The surface that this binder covers on the acyl carrier protein of Corynebacterium is mostly helical, with a little adjoining loop, and mixes acidic side chains with hydrophobic and small polar ones. The binder is a helical miniprotein of 74 residues.

Target sequence: MANDTTGISESAKQKLAAAMGGNAAQTSDAKAPESTEERVVSIVEDATGISREEISPKSSLDEDLSVDSLTLVDIAVRLEEEFNVEIEDEAINKIATVGQLVKLVEMRIS

Starting binder: SPPNLSGMSPEELREFRILAFLRGLKMFKKAYKIDPSVDPDEFAERYRDYLSDDLFREFRELLYKYVERVRAAQ

Predicted complex (target, then binder):
């Protein structure tokens, strides 16, 4: 990391050479970190067996994804572990869609 | 000691039991993950006074179903 407030021209040359030296791993690793939504959808996909291409924020957990009580609790526990948050039973009972689930998680981590 | 259910409307009581049901399932999964020797019958009895007879039966069945899923995945 360059100290731009105290930058030295030799340091800048080395950093430029390293970047131009085909640091493809940095370019390849320039993918954005997984969003909260992506991580939640991954957990829903794993718990339901339904491909993420068929999961959208408007997807109903009950009607579209056939999430029963056991699966819903499984998802909730996995989300608590993944994001290190607590999801109250009252909140779990009120969630109807994937988008609501994502927003619930976002509110807990912010 | 048993929960105090007096004063609840029918809708409040139904919601209370659904929440207890979900809480119990969540707690069993966490406990079983730490200690697979947890007895589903003994665990379920903690919730008997929180659930209707029908919900208690389903609760108990789901605890055993979870145990079977975990064992089959080994």
């Amino acid at each position: 990391m360059a100290n731009d407030t105290t930058g030295i021209s030799e340091s800048a040359k080395q950093k430029l050479a390293a970047a131009m030296g085909g640091n493809a791993a940095q370019t390849s690793d320039a993918k954005a970190p997984e969003s909260t939504e992506e991580r939640v959808v991954s957990i829903v996909e794993d718990a339901t067996g339904i491909s993420r291409e068929e999961i959208s924020p408007k997807s109903s957990l009950d009607e579209d994804l056939s999430v029963d009580s056991l699966t819903l609790v499984d998802i909730a526990v996995r989300l608590e572990e993944e994001f290190n948050v607590e999801i109250e039973d009252e909140a779990i009972n009120k969630i109807a869609t994937v988008g609501q689930l994502v927003k619930l998680v976002e509110m807990r981590i912010s | 000691s048993p929960p105090n259910l007096s004063g609840m409307s029918p809708e409040e009581l139904r919601e209370f039991r659904i929440l207890a049901f979900l809480r119990g399932l969540k707690m069993f999964k966490k406990a079983y993950k730490i200690d697979p020797s947890v007895d589903p019958d003994e665990f379920a009895e903690r919730y008997r006074d929180y659930l209707s007879d029908d919900l208690f039966r389903e609760f108990r069945e789901l605890l055993y179903k979870y145990v079977e899923r975990v064992r089959a995945a080994q």

All structures and outcomes here are computed, not measured, with each effect reflecting how a predicted interface is rated. Each step makes one or more swaps in the reference, the best binder so far. The first reference is the starting binder, which cannot be placed reliably on the target.

## Step 1: Polar swaps and a leucine

If the binder receives Arg23Glu/Lys26His/Lys33Arg/Arg69Leu, it is predicted to bind less strongly. These swaps in helices 1 and 3 reduce its positive charge, which may suit an acidic target poorly, but there is no trustworthy pose to check.

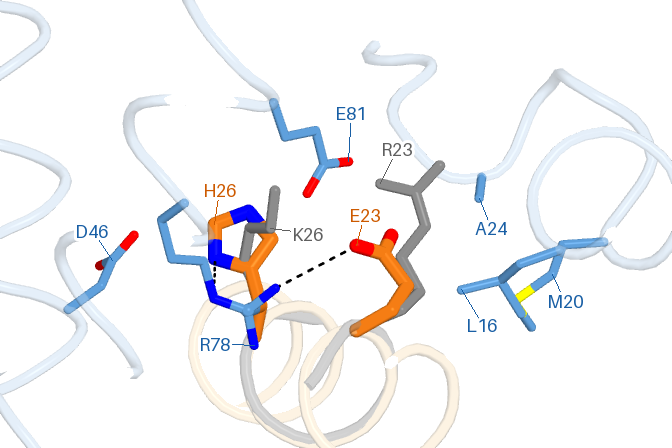
Lys26His and Arg23Glu (old side chains gray, new orange) near target Leu16, Met20, Ala24, Asp46, Arg78 and Glu81 (blue), with the old binder overlaid on the new pose. Here and below, any dashes link polar atoms that lie close in one sampled model; a bond that most other predictions lack is treated as absent in the text.

## Step 2: Proline in helix 1

With Leu19Lys/Phe21Ser/Arg23Lys/Lys26Pro, the modelled association seems to deteriorate. Placement stays uncertain, so contacts offer no explanation, though proline can break a helix and the swaps also remove hydrophobic bulk.

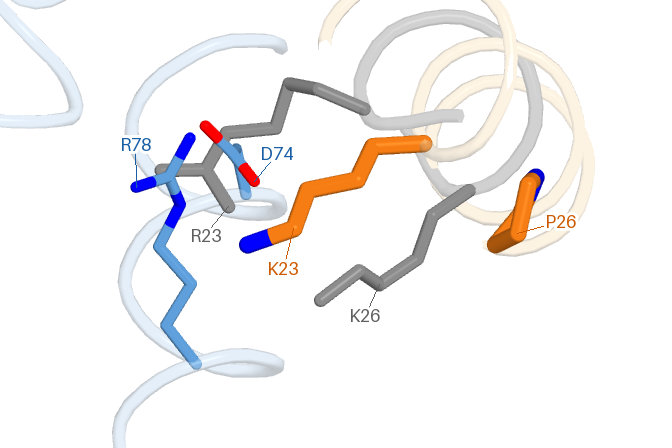
Lys26Pro and Arg23Lys near target Asp74 and Arg78, old binder overlaid.

## Step 3: Positions 29 and 62

Introduce Lys29Glu/Leu62Tyr and you get a decline in predicted binding. Reversing a charge on helix 1 could repel the target, but without a reliable pose the tyrosine on helix 3 is also suspect.

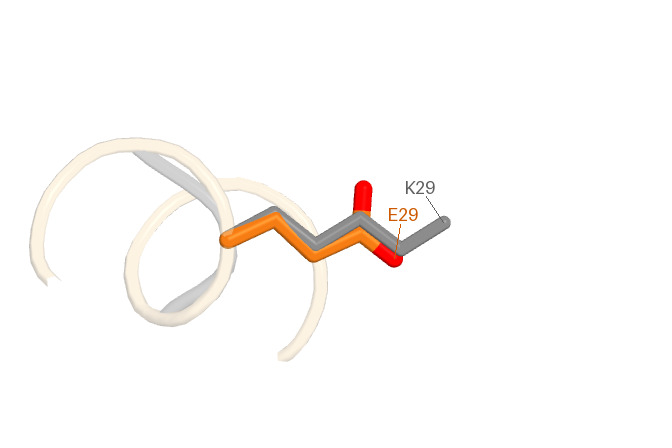
Lys29Glu, old binder overlaid, with no target residue nearby.

## Step 4: Along helix 1

For the Leu19Gln/Leu22Ile/Arg23Asn/Leu25Trp variant, the interface is expected to bind worse. Size, polarity and charge change together, and no dependable contacts reveal which matters.

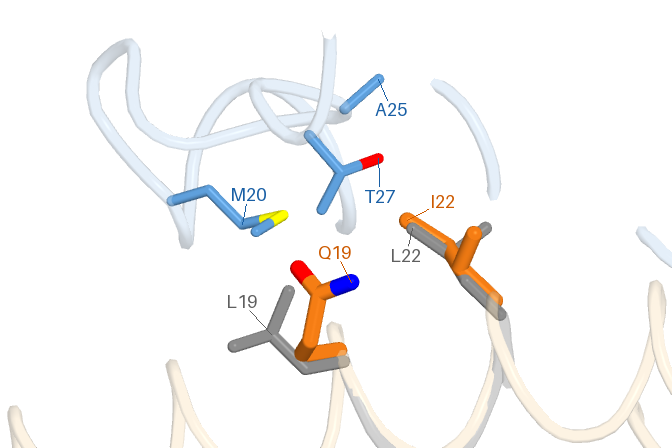
Leu22Ile and Leu19Gln near target Met20, Ala25 and Thr27, old binder overlaid.

## Step 5: Alanine at 25

If the binder carries Leu25Ala alone, it is predicted to bind less strongly. Leucine's hydrophobic bulk is probably useful here, although the pose is too uncertain to identify a partner.

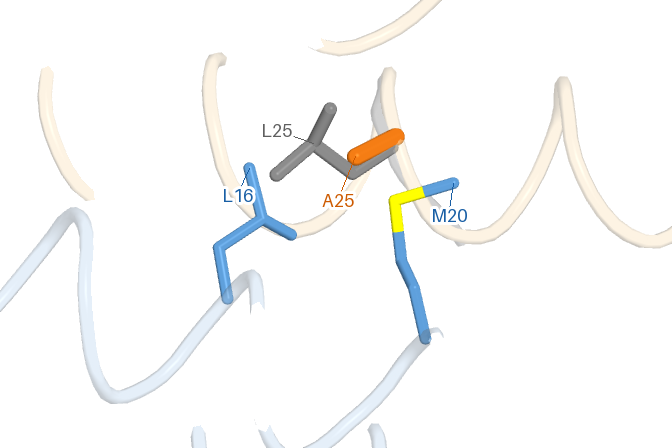
Leu25Ala near target Leu16 and Met20, old binder overlaid.

## Step 6: Valine at 18

With Ile18Val, the computed association seems to hold. Trimming a methyl group from this helix 1 residue leaves placement unresolved, and the starting binder remains the reference.

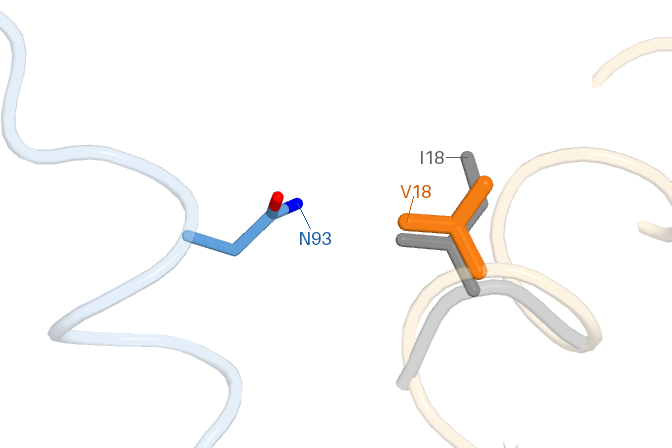
Ile18Val near target Asn93.

## Step 7: Across helices 1 and 3

Introduce Arg17His/Phe21Tyr/Leu62Asn/Lys65Arg and you get an improvement in predicted binding, along with a credible pose. On helix 1, Tyr21 rests against target Ser69, while His17 has no consistent partner. On helix 3, Asn62 grazes target Leu70, and Arg65 lies against that leucine while forming a salt bridge with target Asp68.

Arginine suits such a spot because its hydrocarbon stem can cover a nonpolar neighbor while its tip reaches an acid. Still, no single swap can be credited, and all four enter the reference.

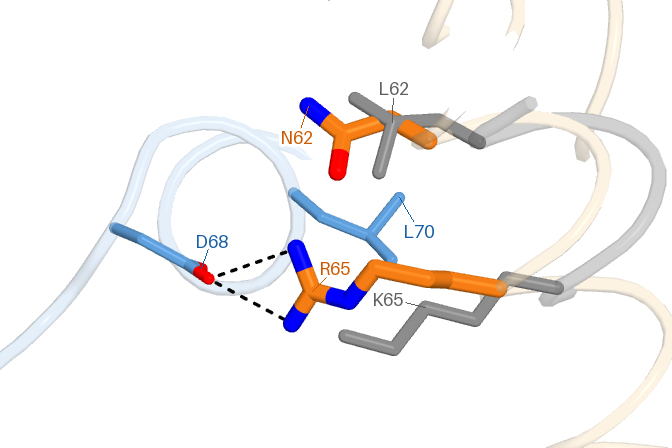
Lys65Arg and Leu62Asn beside target Asp68 and Leu70.

## Step 8: Serine at 23

For the Arg23Ser variant, the modelled interface binds worse. Binder Arg23 lies against target Asp89 and pairs with its charge, whereas serine scarcely reaches it. The lost length and charge are the likely cost.

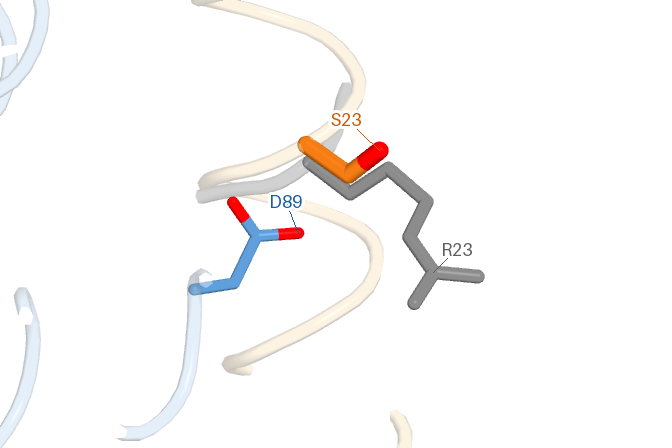
Arg23Ser beside target Asp89.

## Step 9: Serine at 20

If the binder receives Ala20Ser, it is predicted to bind more strongly. Neither residue makes a lasting target contact from this helix 1 position, so the contacts do not explain the gain. Ser20 joins the reference.

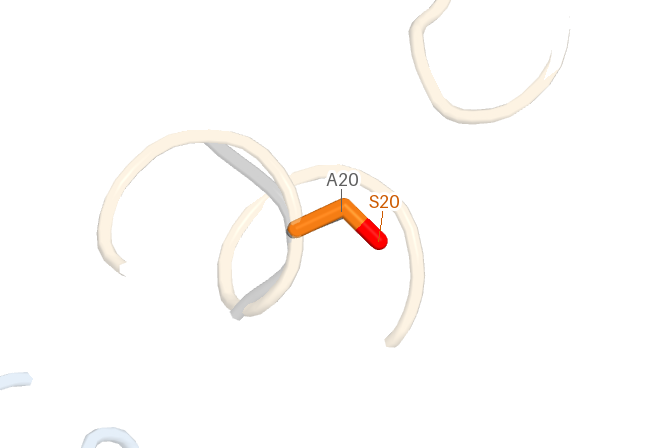
Ala20Ser, with no target residue nearby.

## Step 10: Position 23 revisited

With Arg23Ser in the updated reference, the predicted association deteriorates sharply. Serine now hydrogen-bonds to target Asp89, but apparently cannot replace arginine's packing against it. A new hydrogen bond need not make a better interface.

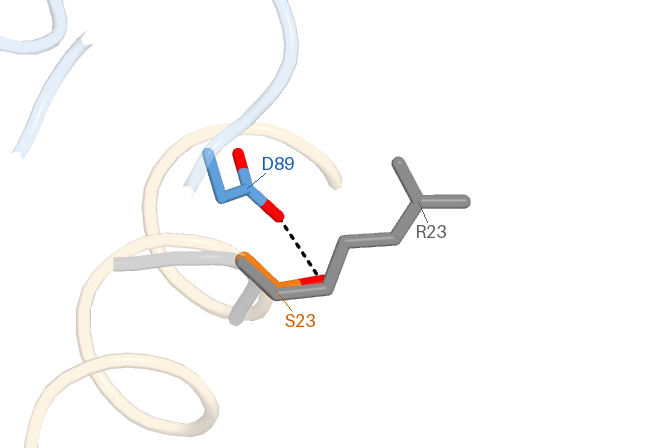
Arg23Ser and target Asp89.

## Step 11: The helix 1 leucines

Introduce Leu19Val/Tyr21Ser/Leu22Gln/Leu25Val and you get a steep decline in predicted binding. In the reference, Leu19 meets target Asp89, Glu90 and Asn93, and Tyr21 meets target Ser69. Leu22 sits against target Ile92 and Asn93, while Leu25 covers target Ser69, Leu70 and Val73. With smaller or more polar replacements, the binder has no reliable placement, suggesting that this group collectively seats the helix.

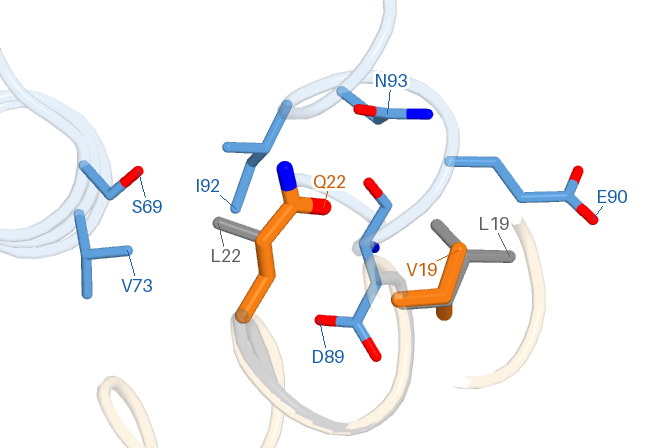
Leu19Val and Leu22Gln, overlaid on the earlier pose, near target Ser69, Val73, Asp89, Glu90, Ile92 and Asn93.

## Step 12: Positions 23 and 30

For the Arg23Ser/Lys30Tyr variant, the interface is predicted to bind far worse, and the pose becomes uncertain. In the reference, Arg23 leans on target Asp89, while Lys30 touches target Val77 and forms a salt bridge with Glu80. Arg23Ser is very costly alone, so this says little about tyrosine.

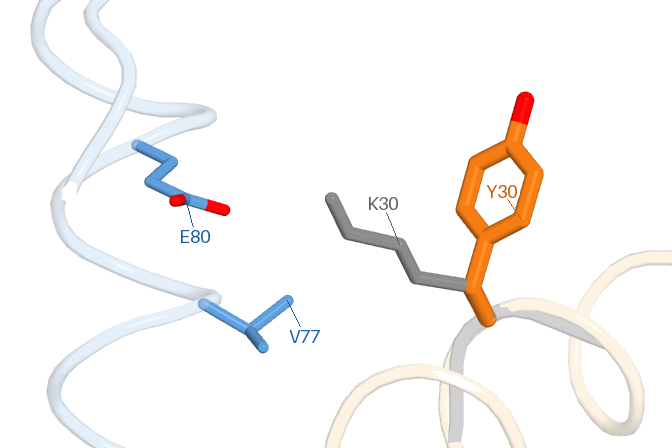
Lys30Tyr, overlaid on the earlier pose, near target Val77 and Glu80.

## Step 13: Positions 18 and 26

If the binder carries Ile18Glu/Lys26Val, it is expected to bind much less strongly, with no dependable pose. Binder Ile18 only brushes target Asn93. Lys26, however, stretches over target Val73 and Val77, pairs with Glu80 and hydrogen-bonds to the backbone of Ile87 in the target's loop. Valine lacks the reach and charge for that job, though the added glutamate may also hurt.

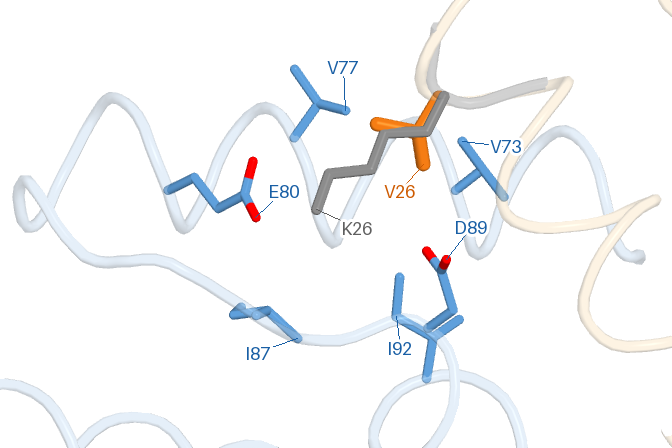
Lys26Val, overlaid on the earlier pose, near target Val73, Val77, Glu80, Ile87, Asp89 and Ile92.

## Step 14: Positions 29 and 30

With Lys29Ile/Lys30Tyr, the predicted association improves greatly. Ile29 gives up lysine's salt bridge to target Asp74 but still lies against Asp74 and Val77, and adds Val73. Binder Arg69 now pairs with that aspartate. Tyr30 stays on target Val77, trades the Glu80 salt bridge for a hydrogen bond and extends onto Glu81.

The pair probably covers the target's valines better while leaving the acids with partners. Neither swap is tested alone, and both enter the reference.

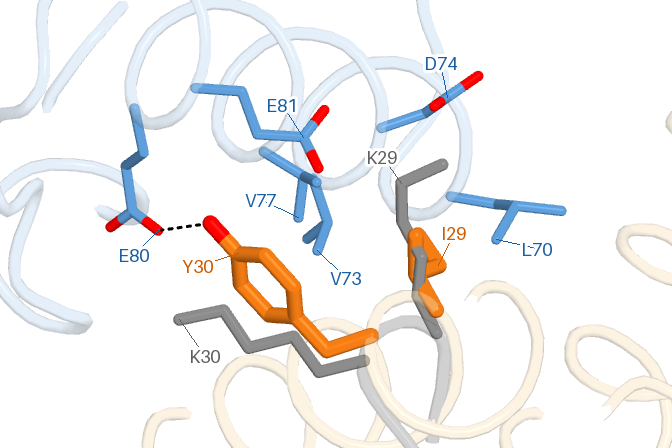
Lys29Ile and Lys30Tyr beside target Leu70, Val73, Asp74, Val77, Glu80 and Glu81.

## Step 15: Glycine and proline

Introduce Leu25Gly/Arg69Pro and you get a large decline in computed binding. Gly25 loses target Ser69 and only skims Leu70 and Val73. Pro69 abandons arginine's packing on target Leu70, hydrogen bond to Thr71 and salt bridge with Asp74. Tyr30 also leaves target Glu81, and new contacts from binder Leu22, Leu63 and Tyr66 do not compensate. Both replacements may destabilize their helices too.

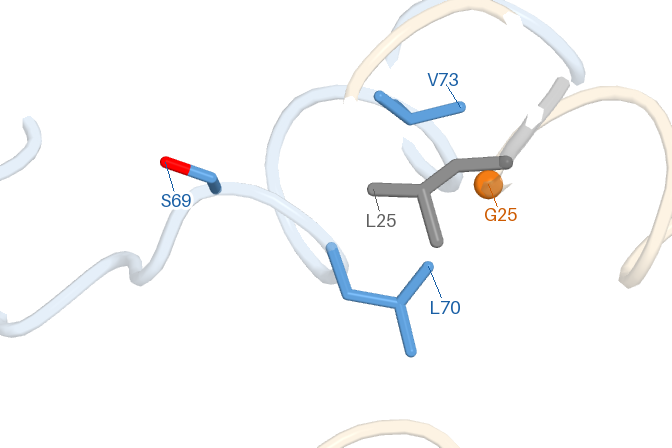
Leu25Gly beside target Ser69, Leu70 and Val73.

## Step 16: Histidine at 21

For the Tyr21His variant, the modelled interface binds about the same. The smaller ring touches target Ser69 more lightly, Leu22 gains target Val73, and Lys26 loses target Val77. Close packing at position 21 seems dispensable, though the reference keeps tyrosine.

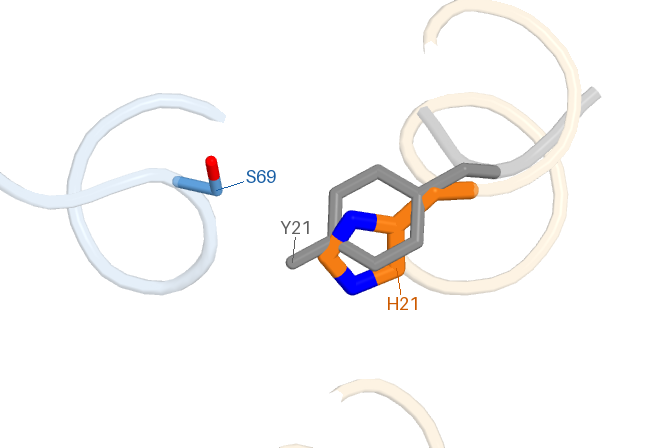
Tyr21His beside target Ser69.

## Step 17: Positions 22 and 30

If the binder receives Leu22Glu/Tyr30His, it is predicted to bind less strongly. Glu22 hydrogen-bonds to target Asn93 but no longer covers Ile92. His30 keeps target Val77 while losing Glu80 and Glu81. Leu19 also slips off target Asn93, and Lys26 off target Val77, so thinner packing is a plausible cause.

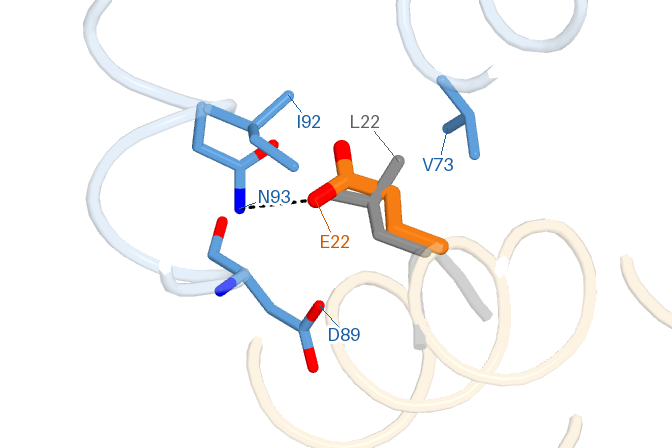
Leu22Glu beside target Val73, Asp89, Ile92 and Asn93.

## Step 18: Uncharged replacements

With Leu19Gln/Ile29Leu/Tyr30Val/Arg69Met, the computed association seems to deteriorate. Gln19 merely grazes target Asp89 and Glu90, Leu29 loses target Val77, and Val30 retains only that valine. Met69 cannot reproduce arginine's polar bonds to target Thr71 and Asp74. Binder Leu25 and Lys26 shed some packing too, so the cost may be shared.

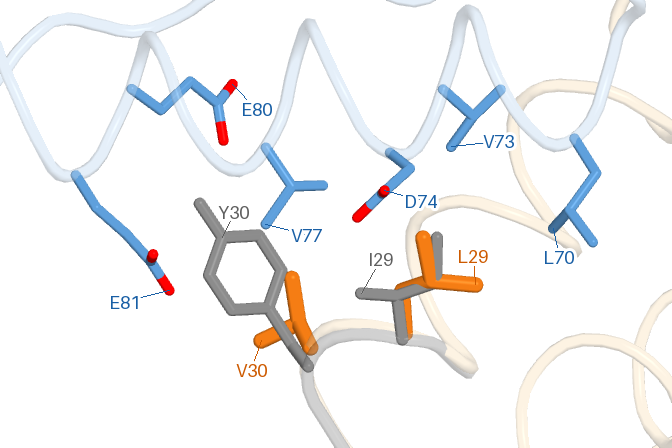
Ile29Leu and Tyr30Val beside target Leu70, Val73, Asp74, Val77, Glu80 and Glu81.

## Step 19: Lysines and glycines

Introduce Leu19Lys/Leu22Lys/Asn62Gly/Arg65Gly and you get a severe decline in predicted binding. Lys19 finds no stable partner, Lys22 shifts from target Ile92 and Asn93 to Ser69, and the glycines hardly reach target Leu70. Lys26 gains a salt bridge with target Asp89, but Arg23 loses its packing there and Tyr30 leaves target Glu81. Even beside acids, lysines do not appear to make up for lost fit.

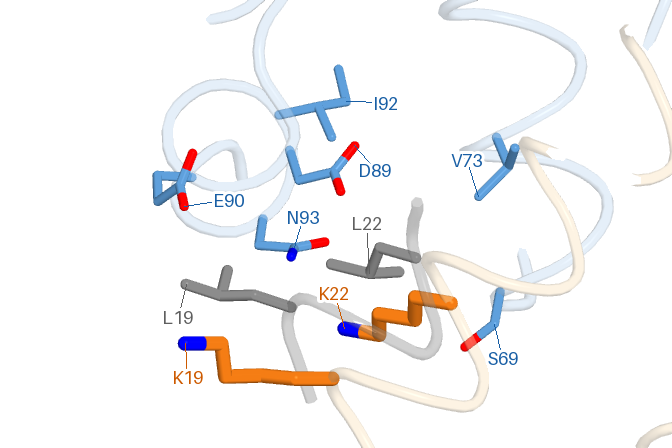
Leu22Lys and Leu19Lys beside target Ser69, Val73, Asp89, Glu90, Ile92 and Asn93.

## The resulting binder

The best design is the reference from step 14, which carries Arg17His/Ala20Ser/Phe21Tyr/Lys29Ile/Lys30Tyr/Leu62Asn/Lys65Arg. Its interface is modelled with confidence, and it is predicted to bind far better than the starting binder.

Final sequence: SPPNLSGMSPEELREFHILSYLRGLKMFIYAYKIDPSVDPDEFAERYRDYLSDDLFREFRENLYRYVERVRAAQ

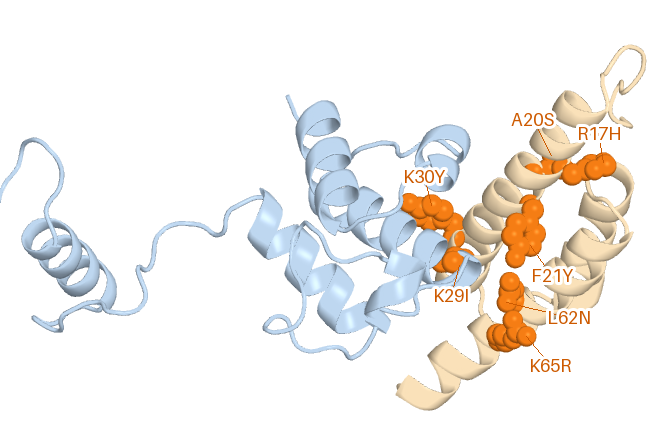
The final complex, with the target pale blue, the binder pale orange and side chains that differ from the start as orange spheres.

## What this target wants

The predictions favor hydrophobic side chains along binder helix 1: Leu25 and Ile29 over the target patch of Leu70, Val73 and Val77, and Leu19 and Leu22 against the target stretch from Asp89 to Asn93. Around them, they favor long side chains that combine packing with a polar tip. Arg23 meets target Asp89, Lys26 reaches target Glu80 and the Ile87 backbone, Tyr30 spans target Val77, Glu80 and Glu81, and Lys33 pairs with target Glu81. On helix 3, Asn62, Arg65, Tyr66 and Arg69 gather around target Leu70, with Arg69 also engaging target Thr71 and Asp74.

Single swaps support Arg23, Leu25 and, for no evident reason, Ser20, while position 21 tolerates histidine. The other preferences rest on grouped swaps or modelled contacts alone. The predictions disfavor shortening Arg23 or Leu25, and go against combinations that make the contacting leucines polar, add acids to helix 1, or put glycine or proline into the binding helices.